# Mutations at the interface of a helical minibinder and a transposase-family protein

An isoleucine on one of the target's helices, lying against two helices of the binder, marked the site examined here. The target was a transposase IS204/IS1001/IS1096/IS1165 zinc-finger domain-containing protein from Halanaerobiales, possibly a single domain of it, and the binder was a three-helix minibinder of 64 residues.

Target sequence: MQDNNIIKFLDLPDIIATEIISTEDRYIFIAEAKKNHIVCPQCGNITNKIHDTKWQNIRDIPIRGKLVIIRLLKKRYRCPYCHKRGIPEKYESIDKYARNTKRFDKCLAKETVSKDYSKVARENGLSYTAVNNAVKKVIDPLIEQQLSKLSQLKAISIDEFAVLKRHKYGVSITDPINRELIDIYLPAKRMI

Starting binder: QLTEDDAEEILAGISELLDPEESDLSPEEQAERRARVSAGLRRYARWREREGGDWSDFLRRRRR

In silico complex, binder last:
């Protein structure tokens, strides 16, 4: 018998779903990792030996007003070579300890740009606190990463920062150490 | 304090950061996007340092 029950429209790179359950208010995807093995972090050998498993519900982006739950079979492995046990799977799509997919957290952050947190929470079946936590998890690292990249241009002269402070327009920034022109434009400023 | 122009630049920059550029942008359009993101991030960083808040605080204060 053909038993390939992969639900392809879940569309996560590292997680497959083999069953979907539809209720009045939600979809539930029964899922597990695509890979059936790990590389032991202690010794580097590949193991497919299961230590234990547990089910966990992970929230994903709602579809047409229905909530989406990924019911994930989370696995921990054991390494028969170095005897390390309880080695958890890692997921590209889900952060450690997260209750949401990474893409859902990003979606929530984007929604809070134009909607207040209470409205986003109601529309996504979440508490205010869950929305706030998701948004901080997305926004804070992104901002710090980009600010770190800007600080790597610490050769930006103080005169260039003074121009930015005085004018709300883009400015060309020159790297004095490498004598490169760094093309940065300020948005056009409107007087009000 | 937070002007409407400052708020708009911050939001534009953060929105572009959250939803990366389309792949078919010209080199000039890409440069303008990078400048908008950089300007918005610098204004947000200055606001955050001055006010001691975070993104949720920024959104609340913009809407008051």
């Amino acid at each position: 018998m053909q038993d390939n029950n992969i639900i392809k429209f879940l569309d996560l790179p590292d997680i497959i779903a083999t069953e979907i359950i539809s209720t009045e208010d939600r979809y539930i995807f029964i899922a597990e990792a695509k890979k059936n093995h790990i590389v032991c972090p202690q010794c580097g050998n590949i193991t497919n030996k299961i230590h234990d498993t547990k089910w966990q519900n992970i929230r994903d982006i709602p579809i047409r007003g229905k909530l989406v739950i990924i019911r994930l079979l989370k696995k921990r492995y054991r390494c028969p070579y170095c005897h390390k046990r309880g080695i958890p799977e890692k997921y590209e799509s889900i952060d450690k300890y997260a209750r949401n997919t990474k893409r859902f957290d990003k979606c929530l952050a984007k929604e809070t740009v134009s909607k207040d947190y209470s409205k986003v929470a109601r529309e996504n079946g979440l508490s205010y606190t869950a929305v706030n936590n998701a948004v901080k998890k997305v926004i804070d690292p992104l901002i710090e990463q980009q600010l770190s990249k800007l600080s790597q241009l610490k050769a930006i002269s103080i005169d260039e920062f003074a121009v930015l402070k005085r004018h709300k327009y883009g400015v060309s920034i020159t790297d004095p150490i490498n004598r490169e022109l760094i093309d940065i434009y300020l948005p056009a400023k409107r007087m009000i | 304090q937070l002007t409407e122009d400052d708020a708009e630049e911050i939001l534009a920059g953060i929105s572009e950061l959250l939803d990366p550029e389309e792949s078919d942008l010209s080199p000039e359009e890409q440069a303008e996007r990078r400048a908008r993101v950089s300007a918005g991030l610098r204004r947000y960083a200055r606001w955050r340092e001055r006010e001691g808040g975070d993104w949720s605080d920024f959104l609340r204060r913009r809407r008051r």

That isoleucine, target I143, met binder I14 and Y44. Nearby, binder L17 rested on target L142 and Q146, while binder L18 and W55 reached target I139. All structures and binding changes described here were predicted by computation, and none was observed experimentally. Each mutant was made from and compared with the working design, the best up to that point.

## 1. Mutant R36F, R43E, R62K

Binder R36 and R43, in helix 2, had no stable target partner, while loop residue R62 hydrogen-bonded to the backbone of target V113. Together the mutations were computed to be unfavorable and were dropped. No reliable binding geometry emerged. Lysine may have failed to reproduce the backbone hydrogen bond, but the three effects could not be separated.

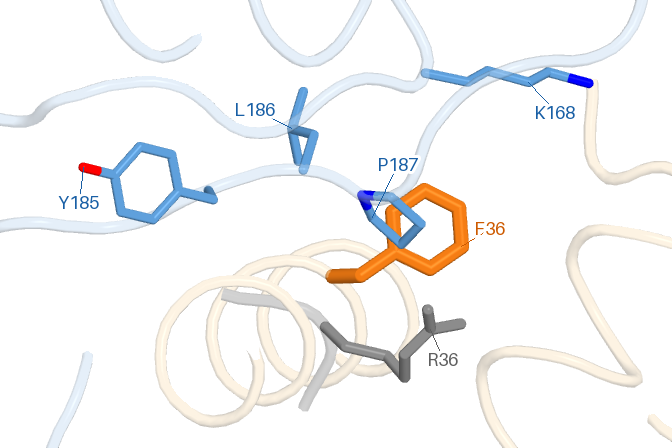
R36F overlaid on the earlier pose, with the old side chain in gray, the new one in orange, and target K168, Y185, L186 and P187 in blue. In every panel, a dashed line is a polar contact in that particular model; a bond that most other predictions lack is treated as absent in the text.

## 2. Mutant L18G

In helix 1, binder L18 lay against target A109, K110 and I139 and made a backbone hydrogen bond to K106. Glycine was expected to reduce affinity greatly, so leucine stayed. The mutant could not be placed with confidence. Removing the side chain probably cost nonpolar packing, and glycine's flexibility may also have loosened the helix.

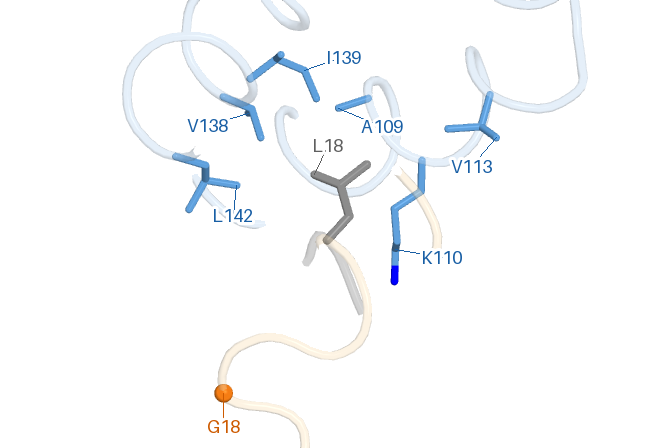
L18G overlaid on the earlier pose, among target residues including A109, K110 and I139.

## 3. Mutant Y44R

Binder Y44, in helix 2, rested on target I143. With arginine in its place, the modelled interface deteriorated sharply, and the starting design was retained. The binding geometry became uncertain. A flexible, charged side chain was presumably a poor substitute for an aromatic ring covering isoleucine.

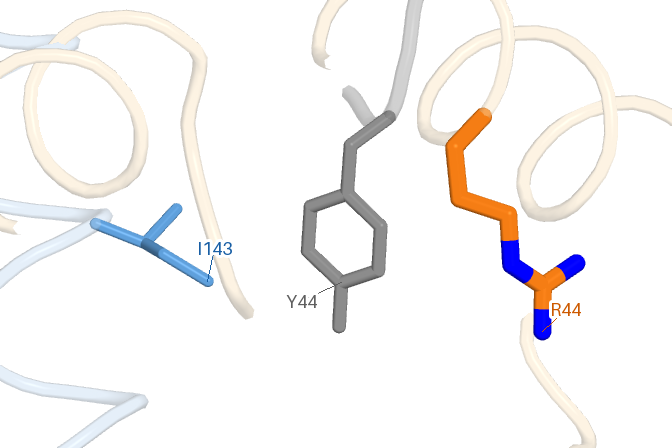
Y44R overlaid on the earlier pose beside target I143.

## 4. Mutant S56V

Binder S56, in helix 3, only grazed target Y117 and N132. Valine was expected to enhance affinity substantially, and this mutant became the working design.

V56 nestled against target Y117, N132, V135 and K136. Elsewhere, binder L17 reached target I143, and binder R63 hydrogen-bonded to the backbone of target V113. Valine's branched, nonpolar side chain probably filled a space that the smaller, polar serine had left open.

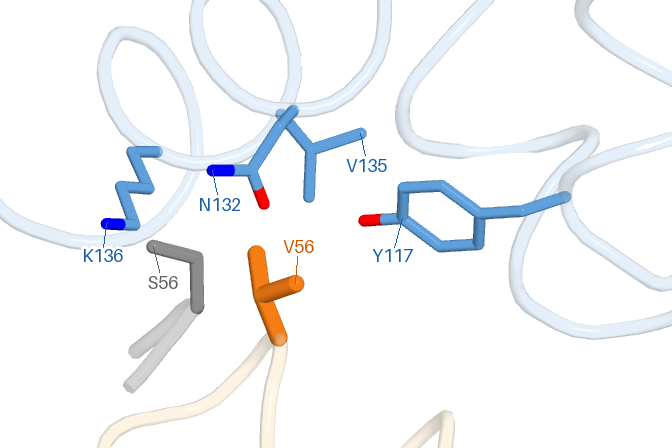
S56V with target Y117, N132, V135 and K136.

## 5. Mutant D6Q, S38N, R43L

Binder S38, in helix 2, touched target I177, whereas D6 in helix 1 and R43 in helix 2 made no lasting contact. The modelled interface improved, and all three mutations were carried forward.

In a shifted pose, N38 hydrogen-bonded to target Q146 and lay against L150 and E160. Binder Q6 brushed target H167 and K168, and binder L43 brushed target L164. Binder V37 and L41 gained contacts with target Q146 and I143, respectively, while V56 lost target N132. The asparagine amide suited a glutamine partner, but no mutant isolated its contribution.

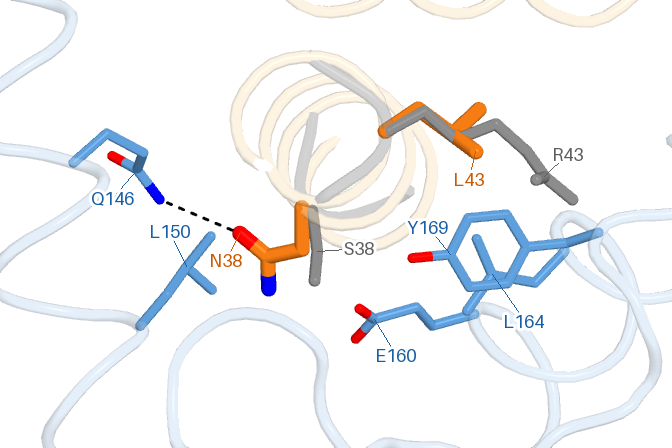
S38N and R43L near target Q146, L150, E160 and L164, with the old binder overlaid on the new pose.

## 6. Mutant L11T, L17E, L43Q

Binder L17, in helix 1, sat against target L142, I143 and Q146, while L11 and L43 made glancing contact with target V113 and L164, respectively. Replacing these leucines was computed to be highly unfavorable, and none of the changes was kept.

The binder adopted a different pose, with T11 and E17 disengaged and Q43 against target I173 and T174. Introducing a carboxylate beside nonpolar residues was a plausible cause, although the other mutations may have contributed.

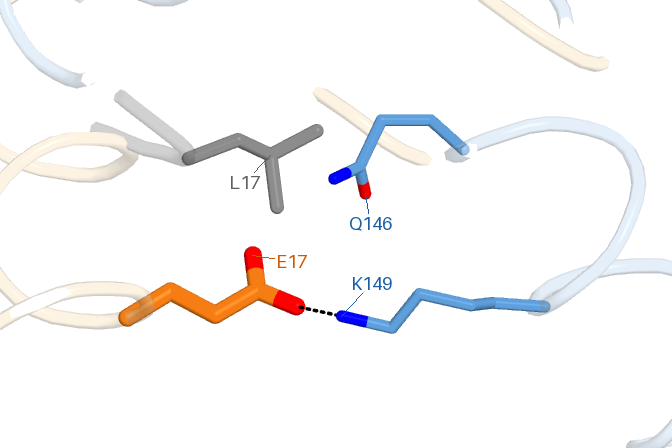
L17E near target Q146 and K149, with the old binder overlaid on the new pose.

## 7. Mutant N38Y, R42N, V56Y

Binder N38 hydrogen-bonded to target Q146, and its helix 2 neighbor R42 lay on target L150 while forming salt bridges with E160 and D175. Binder V56 contacted target Y117, V135 and K136. A large loss of affinity was predicted, leaving the working design unchanged.

Y38 kept a hydrogen bond to target Q146, but N42 merely skimmed target I177 and N178, and Y56 met target Y117 and Y128. As the pose shifted, binder W55 and R63 gained contacts, while binder L18 lost target I139 and binder R48 lost its salt bridge to target E144. The missing charge pairs and the bulk at position 56 probably outweighed the gains.

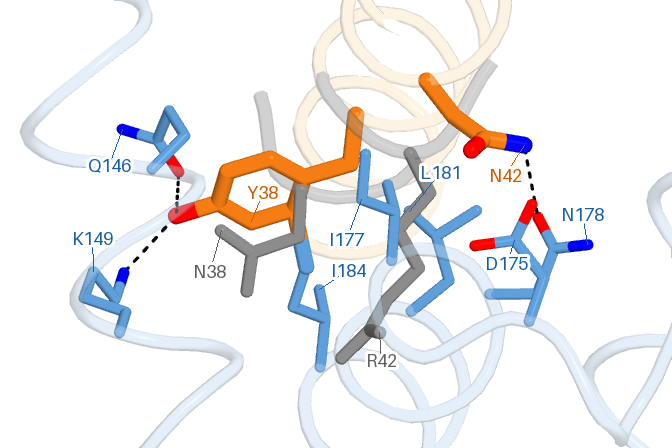
N38Y and R42N among target residues including Q146, D175, I177 and N178.

## 8. Mutant R48N, V56L, R60K

Binder R48, in helix 2, paired with target E144. In helix 3, V56 contacted target Y117, V135 and K136, and R60 lightly touched target Y128 and N132. The modelled interface deteriorated, and the mutant was set aside.

The pose moved, and neither N48 nor K60 held a partner. L56 kept valine's contacts and added target N132, but binder D54 lost a salt bridge to target K136, and binder L59 left target T112. Weaker charge pairing was a likely explanation, though leucine may also have displaced helix 3.

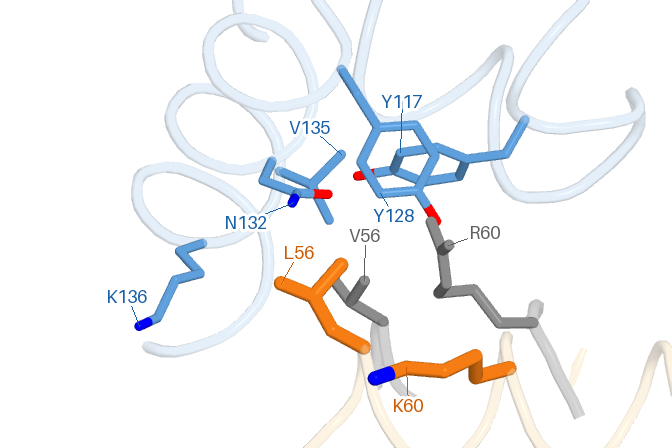
V56L and R60K with target Y117, Y128, N132, V135 and K136.

## 9. Mutant L17G

This mutation removed the binder side chain that rested on target L142, I143 and Q146. It was computed to be strongly unfavorable and was discarded. G17 made no persistent contact, and binder V37 lost target Q146. Leucine's packing thus appeared important, although glycine could also have destabilized helix 1.

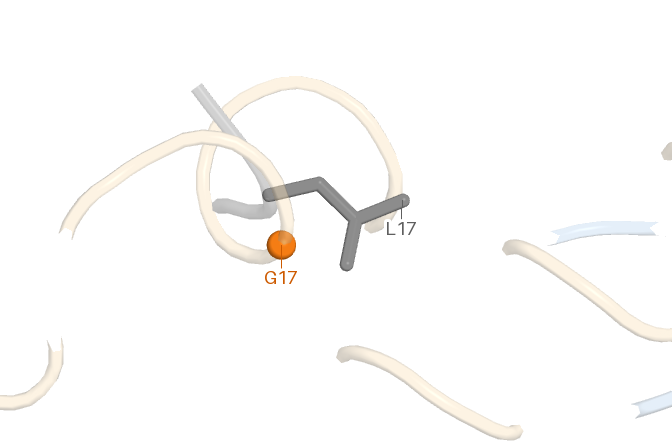
L17G with the old binder overlaid on the new pose and no target residue near enough to draw.

## 10. Mutant E9I, N38R, E49D

Binder E9, in helix 1, touched target V163 and hydrogen-bonded to H167. In helix 2, N38 hydrogen-bonded to target Q146, and E49 formed a salt bridge with target R179. Predicted affinity was essentially unchanged, so the working design stood.

I9 lay against target L164 and H167, while D49 had no regular partner. R38 gave up the hydrogen bond but formed a salt bridge with target E160 and contacted L150 and L153. Among other changes, binder R46 paired with target E180. Gains and losses may have roughly cancelled.

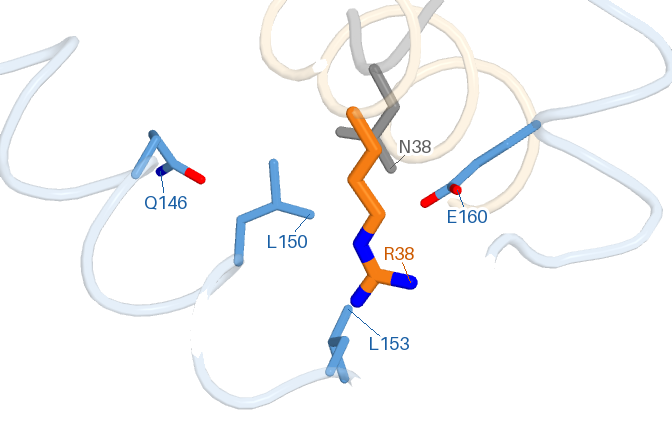
N38R with target Q146, L150, L153 and E160.

## 11. Mutant L17F, R42Y, R48Y

Aromatic residues replaced binder L17, which contacted target L142, I143 and Q146, and binder R42 and R48, which supplied salt bridges to target E160, D175 and E144. The combination was expected to reduce affinity severely and was not adopted. No dependable pose was obtained. Tyrosine could not replace the positive charges, and phenylalanine may have fitted poorly, but their shares of the loss were unknown.

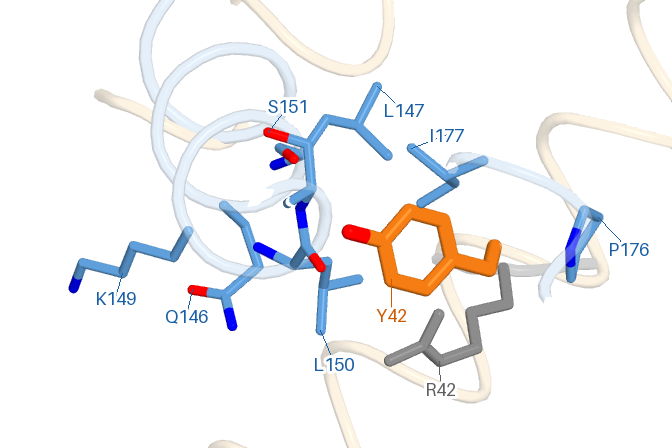
R42Y overlaid on the earlier pose, near target residues including L147, L150, P176 and I177.

## 12. Mutant E28D

Binder E28, in helix 2, had no sustained contact with the target. Shortening it to aspartate was computed to be about neutral, and glutamate was retained. D28 was likewise unengaged, which probably explained why this conservative change mattered so little.

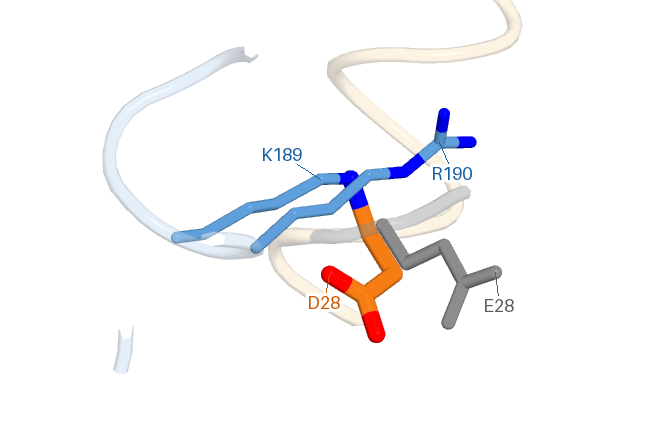
E28D with target K189 and R190.

## 13. Mutant L17S

Serine replaced the binder leucine facing target L142, I143 and Q146. The modelled interface deteriorated markedly, and L17 remained in the working design.

S17 only just reached target L142. Binder L18 gained that residue and binder L41 traded target I143 for L150, while binder V37 lost its packing and N38 its hydrogen bond with target Q146. A small polar side chain apparently could not fill leucine's place, with effects extending into helix 2.

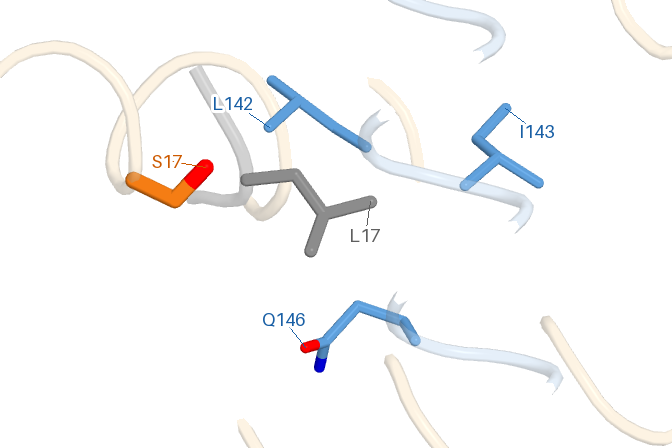
L17S with target L142, I143 and Q146.

## 14. Mutant L17H

Histidine was placed at the same binder position, where leucine met target L142, I143 and Q146. The change was computed to be very unfavorable and was rejected.

Of those partners, H17 kept only L142. The pose shifted, separating binder L18 from target A109, V37 from target Q146, and L59 from target T112. Taken with glycine and serine, this suggested that size alone was insufficient and that the position favored leucine's shape and nonpolar character.

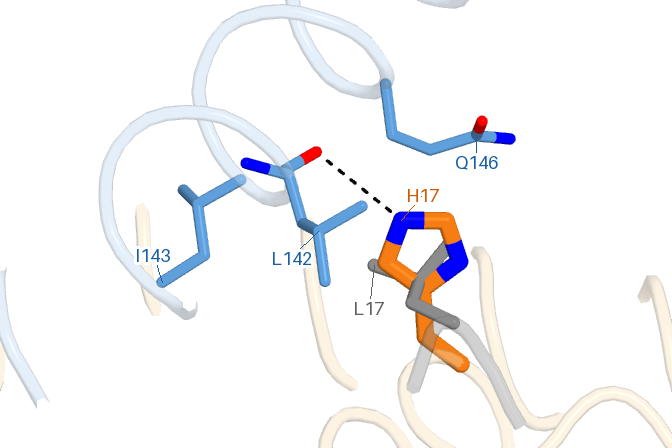
L17H with target L142, I143 and Q146.

## 15. Mutant L11R, I14V, W55F

Binder L11 grazed target V113, while I14 in helix 1 and W55 in helix 3 both lay against target I139 and I143. These mutations were expected to enhance affinity, and all entered the working design.

R11 settled against target V113, V14 kept only target I139, and F55 spanned target V113, I139 and I143. Binder V56 regained target N132, and R60 took over its contact with target Y117. Binder L18 lost target A109, and R63 lost its hydrogen bond to target V113. The smaller residues at 14 and 55 may have allowed a closer fit, but no single mutation could be credited.

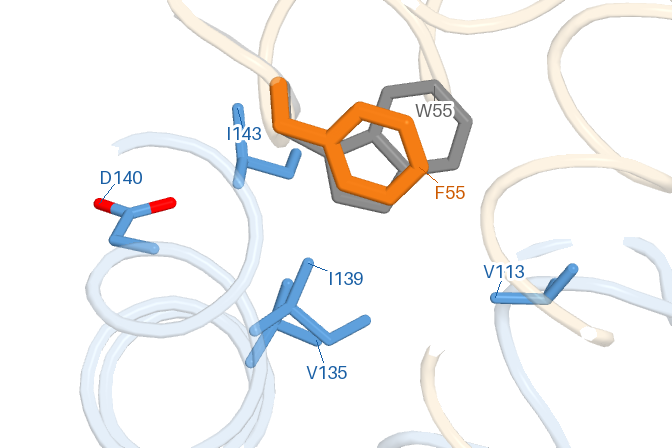
W55F with target V113, V135, I139, D140 and I143.

## 16. Mutant A39E

Binder A39, in helix 2, touched target V163. Glutamate left predicted affinity about the same and was not carried forward. E39 lacked a steady partner, but in the shifted pose binder A45 reached target L147, perhaps offsetting the loss.

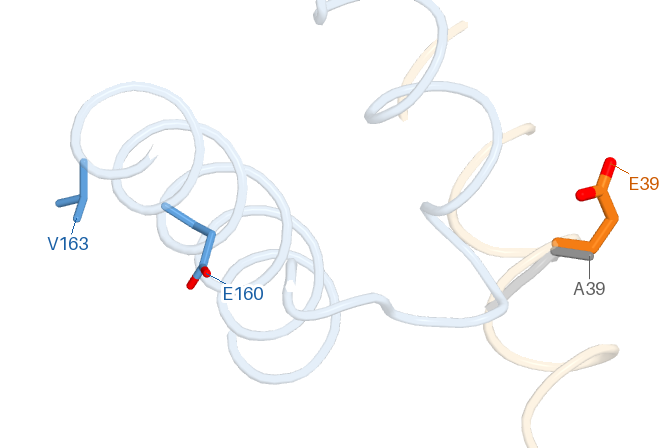
A39E with target E160 and V163.

## The resulting design and the target's preferences

Mutant 15 was the best overall, with a confidently modelled interface computed to be far more favorable than the starting one. It carried D6Q, L11R, I14V, S38N, R43L, W55F and S56V.

Final binder: QLTEDQAEEIRAGVSELLDPEESDLSPEEQAERRARVNAGLRLYARWREREGGDFVDFLRRRRR

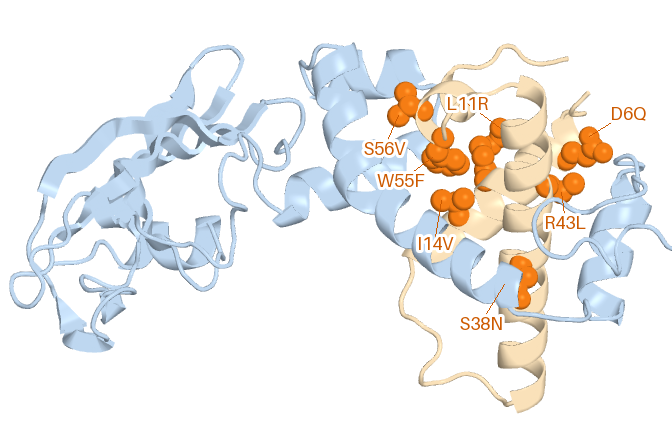
The final complex, with the target in pale blue, the binder in pale orange, and side chains differing from the start as orange spheres.

The predictions favored nonpolar coverage of target I139, L142 and I143. Single mutations supported leucine at binder positions 17 and 18 and tyrosine at 44, along with valine at 56 against target N132, V135 and K136. Evidence for other positions came only from combined mutations. It favored phenylalanine at 55 together with R11 and V14, a polar residue at 38 able to pair with target Q146 or E160, and arginines at 42 and 48 facing target E160, D175 and E144.

Binder positions 28 and 39 tolerated the acidic replacements tried. The predictions argued against glycine at 17 or 18, polar residues at 17, arginine at 44, and combinations that removed the positive charge at 42 or 48.